Client: The target is a YCII-related domain-containing protein from leotiomyceta: MATKYDWIVLIPDHKGALAKRIAARPDHLKGIASRIESGVWIMGGPTLDYPPIDGQEKAINGSCIVANAPSREEVMEEIRKDIYATSGVWNLEKITILPLMTAFRKGLPGSTY

The starting design is a 92-residue minibinder: GELVESERSDSTDFDDIIYVLLRDGDRVYPVYFILTSPRVALVFDEDQDRLRRYRAERADDGNEYRLYDRDGDLVYVLWKDDDGRIYARRLR

Predicted starting complex, target first:
Amino acid sequence: MATKYDWIVLIPDHKGALAKRIAARPDHLKGIASRIESGVWIMGGPTLDYPPIDGQEKAINGSCIVANAPSREEVMEEIRKDIYATSGVWNLEKITILPLMTAFRKGLPGSTY
Amino acid sequence: GELVESERSDSTDFDDIIYVLLRDGDRVYPVYFILTSPRVALVFDEDQDRLRRYRAERADDGNEYRLYDRDGDLVYVLWKDDDGRIYARRLR
Repeated sequence: MATKYDWIVLIPDHKGALAKRIAARPDHLKGIASRIESGVWIMGGPTLDYPPIDGQEKAINGSCIVANAPSREEVMEEIRKDIYATSGVWNLEKITILPLMTAFRKGLPGSTY
Repeated sequence: GELVESERSDSTDFDDIIYVLLRDGDRVYPVYFILTSPRVALVFDEDQDRLRRYRAERADDGNEYRLYDRDGDLVYVLWKDDDGRIYARRLR
């Protein structure tokens, strides 16, 4: 079994992709469930232009993922499987993937992990 | 806690993502359930924008799941009606 490292991933959405992203969200959630359970995805969520404002549509502009995998190539392979990649929500030409030395990680309030 | 019941789901297969609208008094909000195994469910609550993991217990006939939080309290029940449609109820 190969040594695994953490990777931070930032993926901007294509301009104008928000409606497509919302429509594809159920398939996205289904697709990431196994990766969350296996530990390949260890943190994630949408990124925003600004913090949420009550009563307003969220200004989602992309995604953040922290992955645990042996290589950048394996992280990219898992990303390419996602409906957001295959349906044109994510702009993979502008993806950022960096190895991450995770110094600390605090659980979310109410998390069952 | 107040009993929260789903109105209706278009889902008929526990192996697929389950989308329900839950009612809490006058408030209606969407929740997604992903049963990753007979023992694990991931639940996305759009009201909280949070994905949470629950311990699942599948009924012997396969028509019901009970979801428990980390304290062992029952939080959700999912079940199939006679037409095979999946409903959900929140207990906490």

Where do they meet?

Consultant: The binder's strands and loops cover a helical stretch of the target, R25 to E37, and reach its loop residues K58 and L108 to Y113. All structures and binding effects here are computed, not observed. Each candidate is built on the best design so far, the template.

Client: Binder R8 has no steady contact, and loop residue I17 rests on target P26. Do you estimate that R8K with I17P strengthens, weakens or preserves binding?

Consultant: Strengthens, by this estimate, so this becomes the template. P17 touches target P26 and K30, and the backbones of binder D15 and D47 gain hydrogen bonds to target K30 and K58. Proline may steady the loop, though neither swap is isolated.

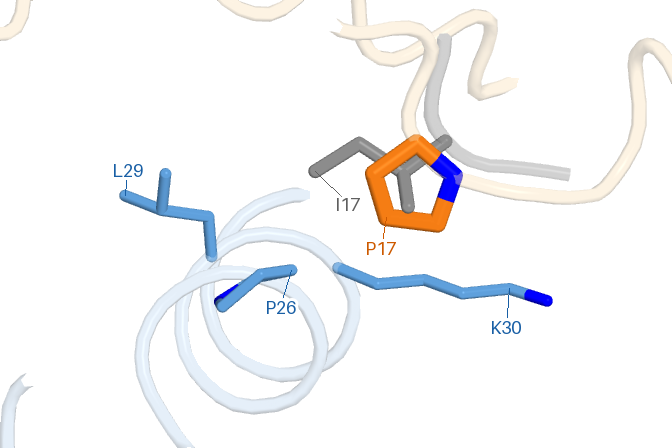
I17P beside target P26, L29 and K30, with the old side chain gray, the new orange and the target's residues blue. Dashes in these pictures mark polar contacts in a single prediction; the text counts only contacts that most of the models share.

Client: Binder R50, on strand 4, touches target L108 and hydrogen-bonds to the P109 backbone. How does R50Y bind compared with the template?

Consultant: More weakly, as modelled. Tyrosine keeps both contacts, but others lapse, including binder F44 against target R25, which may explain the drop.

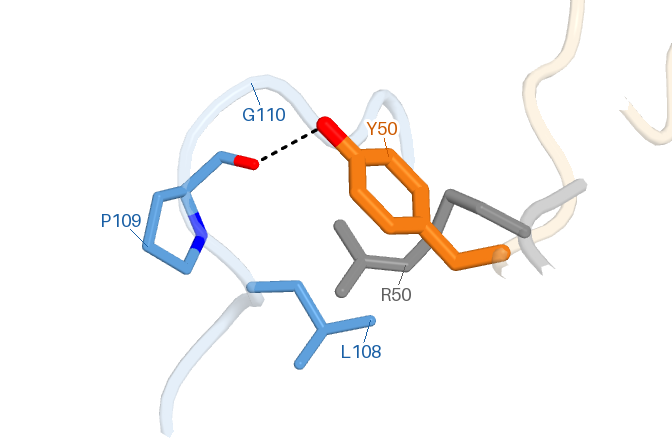
R50Y beside target L108, P109 and G110.

Client: Binder L42, on strand 3, lies against target A33 and Y113, while R52 grazes the target's tail and R70 bonds to its S111 backbone. Would L42R, R52K and R70Q mature affinity?

Consultant: No, predicted affinity erodes. R42 gains a salt bridge to target E37, but binder R50 loses its bond to target P109. The blame cannot be assigned to one swap.

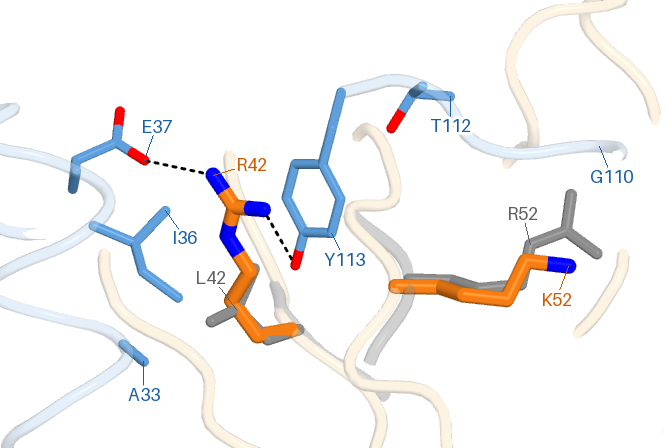
L42R and R52K near target A33, E37, G110 and Y113.

Client: Binder D15 bonds to target K30, Y32 covers target P26 and L29, and R53 forms a salt bridge with target E37. Does a candidate with D15E, Y32P and R53Y retain, exceed or fall short of the template's binding?

Consultant: It falls far short in the prediction, with no reliable placement on the target. Proline may disrupt strand 2, and tyrosine cannot supply the salt bridge.

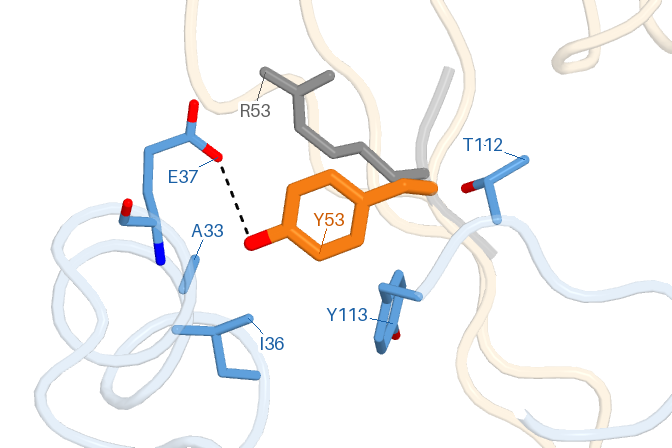
R53Y near target E37, T112 and Y113.

Client: Binder loop residue E46 pairs with target R25, and R50 contacts target L108 and P109. With E46R and R50Q, does the binder hold on as well?

Consultant: No, it is expected to hold far less well. R46 puts a positive charge beside target R25, probably turning attraction into repulsion, and Q50 lacks the bond to target P109.

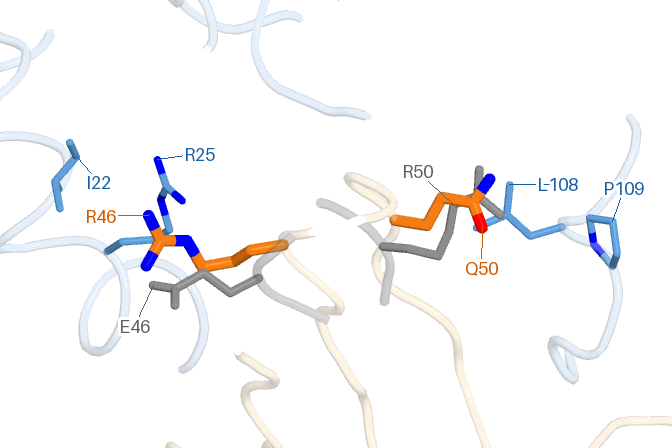
E46R and R50Q near target R25, L108 and P109.

Client: Binder P17 sits against target P26 and K30. What is your best estimate for P17G?

Consultant: It weakens binding, by this estimate. Glycine only brushes target K30, suggesting that proline's ring supplies useful contact, stiffness or both.

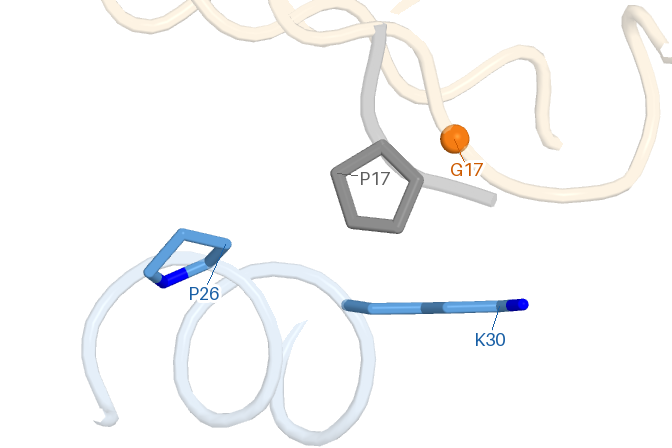
P17G beside target P26 and K30.

Client: Binder V40, on strand 3, touches target E37, and D47 bonds to target K58. Describe how V40P with D47G compares with the template.

Consultant: Predicted binding is far weaker, and no trustworthy arrangement emerges. Proline removes a backbone hydrogen-bond donor from the strand, while glycine may loosen the loop. Either could be responsible.

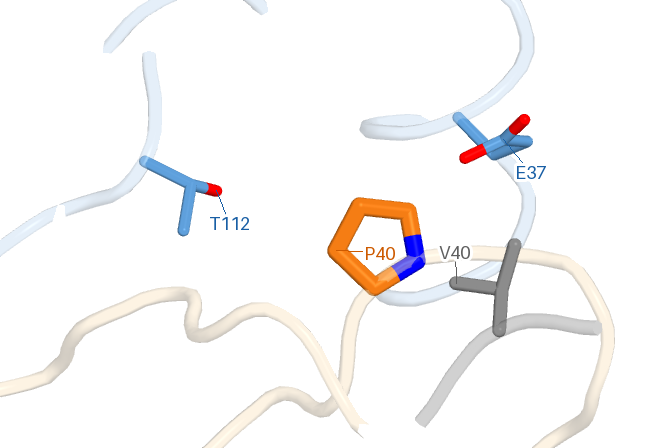
V40P near target E37 and T112.

Client: Binder L42 touches target A33 and Y113. Would L42Y be an affinity-maturing swap?

Consultant: Yes, it matures predicted affinity and enters the template. Y42 keeps those contacts, adds target I36 and E37, and hydrogen-bonds to the latter. A large ring with a polar tip seems to suit this partly nonpolar, partly acidic patch.

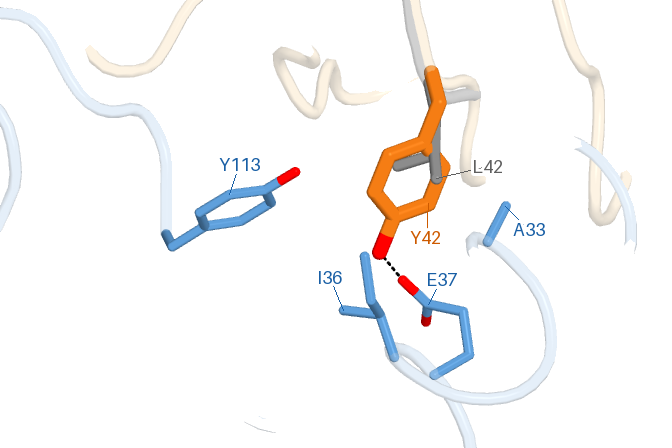
L42Y beside target A33, I36, E37 and Y113.

Client: On strand 4, binder D49 now touches target P46, and the L51 backbone bonds to target Y113. Does D49S with L51S retain, exceed or fall short of the template's binding?

Consultant: It roughly retains it, as computed, so the template stays. S49 hardly reaches target P46, while S51 bonds to target Y113. Neither original side chain appears essential.

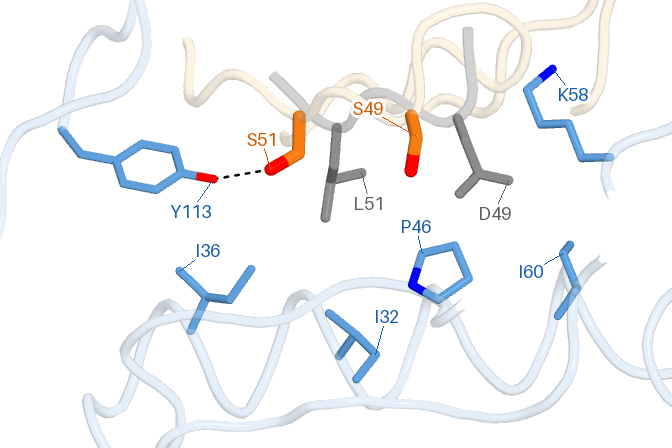
D49S and L51S near target P46, K58 and Y113.

Client: Binder D15 bonds to target K30, Y42 to target E37, and F44 covers target R25 and L29. Does the hold survive D15M, Y42K and F44E?

Consultant: No, the modelled hold is far poorer, with no dependable binding position. Trading two aromatic rings on strand 3 for charges probably strips the interface of its nonpolar center.

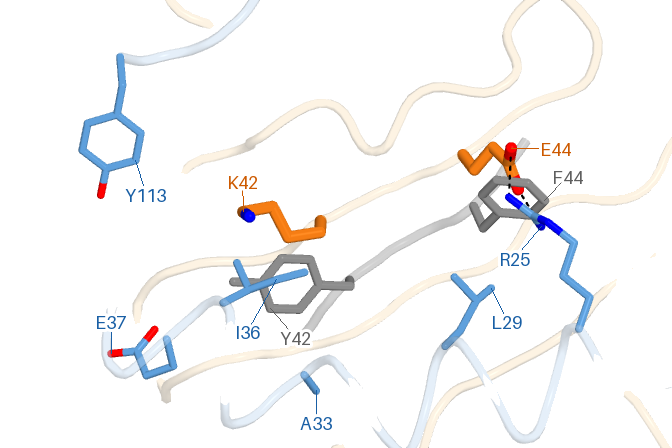
Y42K and F44E near target R25, L29, A33 and E37.

Client: Binder Y32 covers target P26 and L29, while E46 and R53 pair with target R25 and E37. Do Y32I, E46Q and R53Y strengthen, weaken or preserve binding?

Consultant: They weaken it greatly, by this estimate. Binder I32 keeps both neighbors, but the two salt bridges vanish, along with Y42's hydrogen bond. Those polar losses are the likeliest cause.

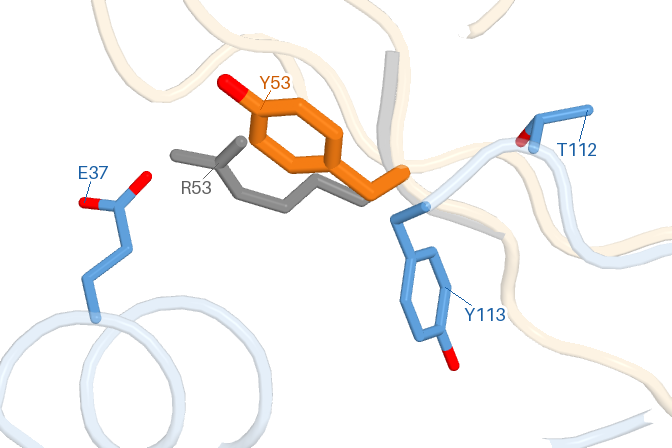
R53Y beside target E37, T112 and Y113.

Client: Binder L22 has no steady contact, T36 on strand 2 touches target A33, and R70 now rests on target T112. How does a candidate with L22F, T36L and R70A bind?

Consultant: More tightly, as modelled, and all three swaps join the template. L36 reaches target A33 and S34, A70 still touches target T112, and F22 has no steady partner. Leucine may cover the helix better, but its contribution is not isolated.

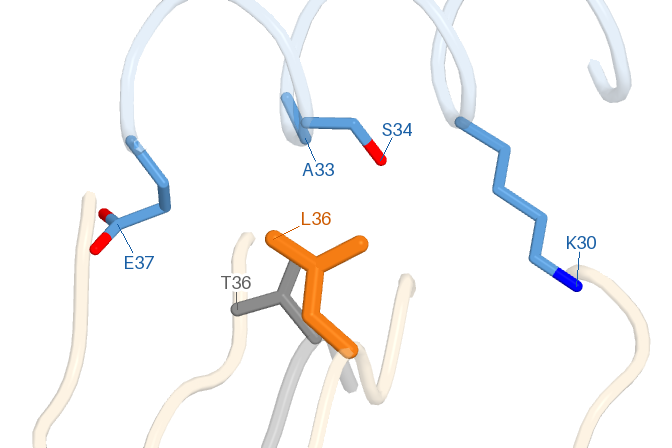
T36L beside target K30, A33, S34 and E37.

Client: Binder V4 and Y19 lack steady contacts, while R50 engages target L108 and P109. Would V4I, Y19T and R50Y mature affinity?

Consultant: No, predicted affinity stays about flat, and the template stands. Y50 loses the bond to target P109, but binder R52 makes one instead. That may be why tyrosine is tolerated here, unlike earlier.

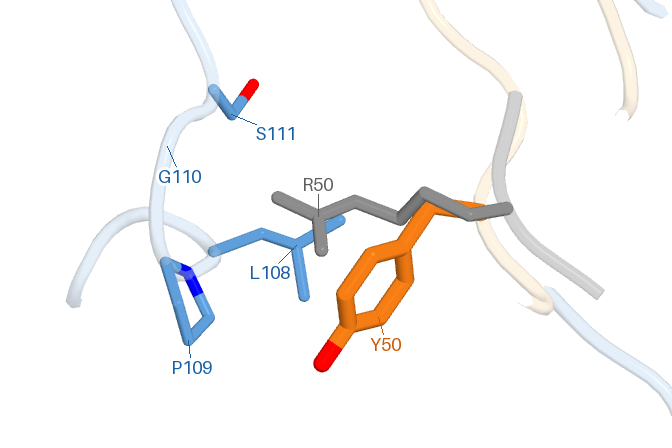
R50Y beside target L108 to S111.

Client: Binder loop residues D10 and A59 make no lasting target contact. Does D10N with A59L retain, exceed or fall short of the template's binding?

Consultant: It retains it in the prediction, and the template is unchanged. Neither new residue engages the target, which probably explains the indifference.

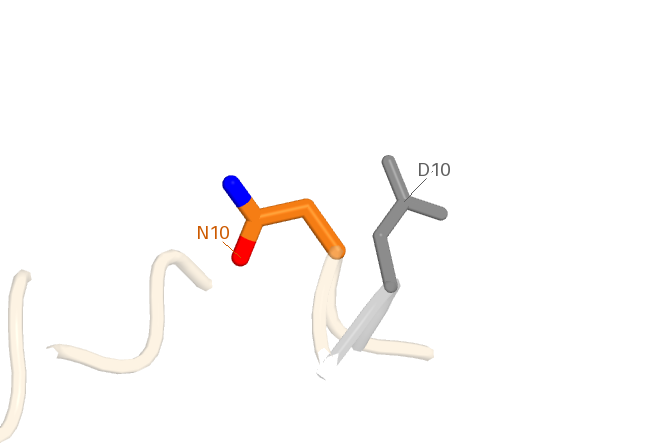
D10N, with no target residue close enough to draw.

Client: Binder R53, on strand 4, pairs with target E37. Does the R53M candidate hold on as well?

Consultant: No, it is predicted to hold less well. Methionine lies against target Y113, but that apparently cannot repay the lost salt bridge. This lone swap is the clearest argument for a positive charge there.

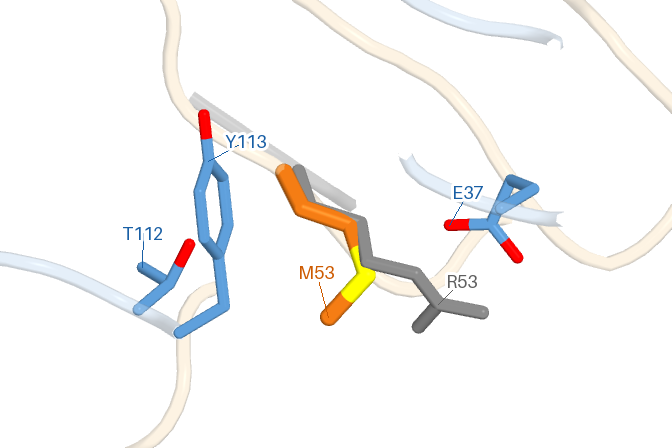
R53M beside target E37, T112 and Y113.

Client: Binder R50 engages target L108 and P109, A70 touches target T112, and the binder's R58 has no steady partner. What is your estimate for R50Y, R58E and A70E?

Consultant: Weaker binding, by this estimate. Y50 keeps its neighbors without the hydrogen bond, and E70 only skims target S111 and T112. A looser grip on the target's tail may be the cause.

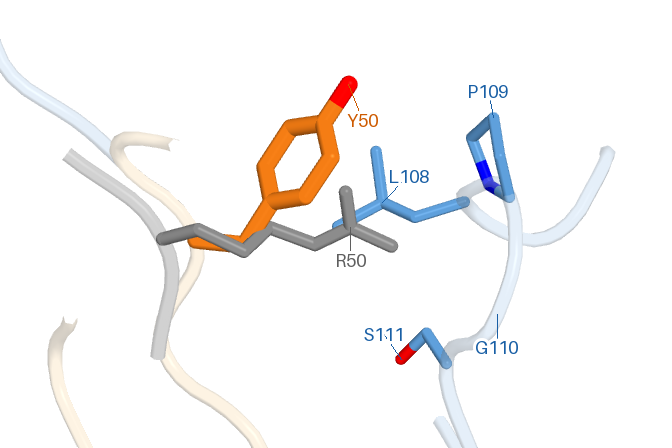
R50Y near target L108, P109, G110 and S111.

Client: Binder F44 covers target R25 and L29, and R53 pairs with target E37. Describe how F44Y with R53Y binds.

Consultant: More weakly than the template, as computed. Y44 keeps both contacts, whereas Y53 scarcely reaches target E37 and binder L51 loses its bond to target Y113. Given R53M, the missing charge is the likelier culprit.

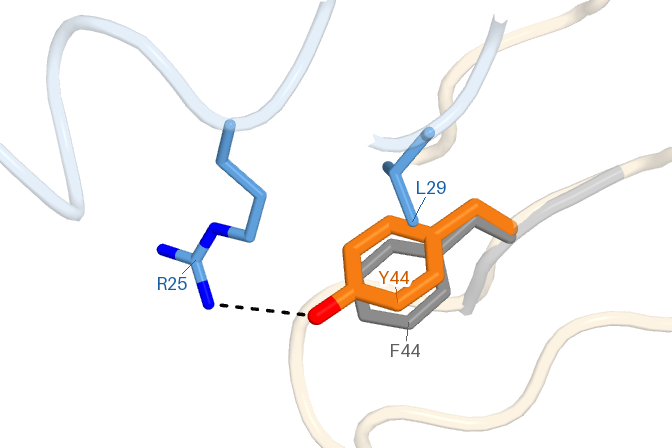
F44Y beside target R25 and L29.

Client: Binder D15 bonds to target K30, L36 touches target A33 and S34, and E46 pairs with target R25. Would D15G, L36R and E46M mature affinity?

Consultant: No, predicted affinity erodes sharply. G15 and R36 keep their predecessors' contacts, but M46 trades the salt bridge for a backbone bond to target K58, and binder R50 loses its bond to target P109. The lost charge pair is a plausible cause.

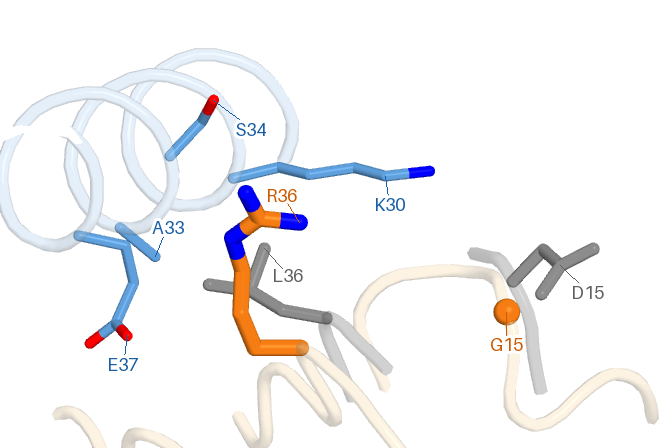
L36R and D15G near target K30, A33 and S34.

Client: Which design is best overall?

Consultant: The one carrying R8K, I17P, L22F, T36L, L42Y and R70A, which has a confidently modelled interface and is predicted to bind far better than the start: GELVESEKSDSTDFDDPIYVLFRDGDRVYPVYFILLSPRVAYVFDEDQDRLRRYRAERADDGNEYRLYDADGDLVYVLWKDDDGRIYARRLR

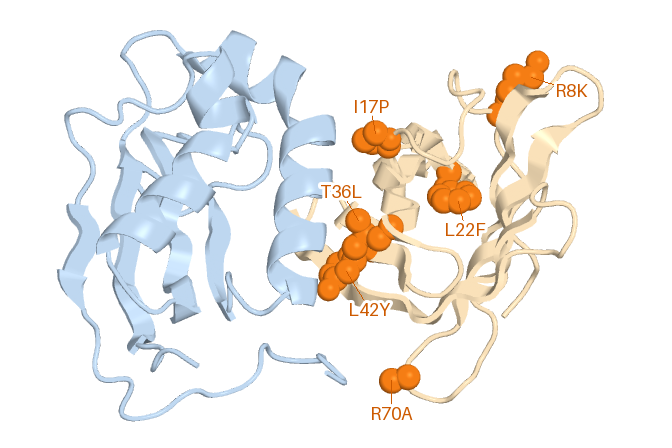
The final complex, with the target pale blue, the binder pale orange and side chains that differ from the start as orange spheres.

Client: What does this target want from a binder?

Consultant: The predictions favor a largely nonpolar face against the target's helical stretch. Single swaps support proline at binder position 17, against target P26 and K30, and tyrosine at 42, bonding to target E37. Binder Y32, I34, L36, V40 and F44 complete that face, though their individual worth is less certain.

They also favor complementary charges at either end: binder E46 for target R25, and binder R53 for target E37. Every candidate replacing E46 fares far worse, although always alongside other swaps. At the target's tail, arginine is the safer choice for binder position 50.

They disfavor breaking those salt bridges, placing proline in the contacting strands, putting glycine at binder position 17, or replacing the binder's aromatic residues at 42 and 44 with charges.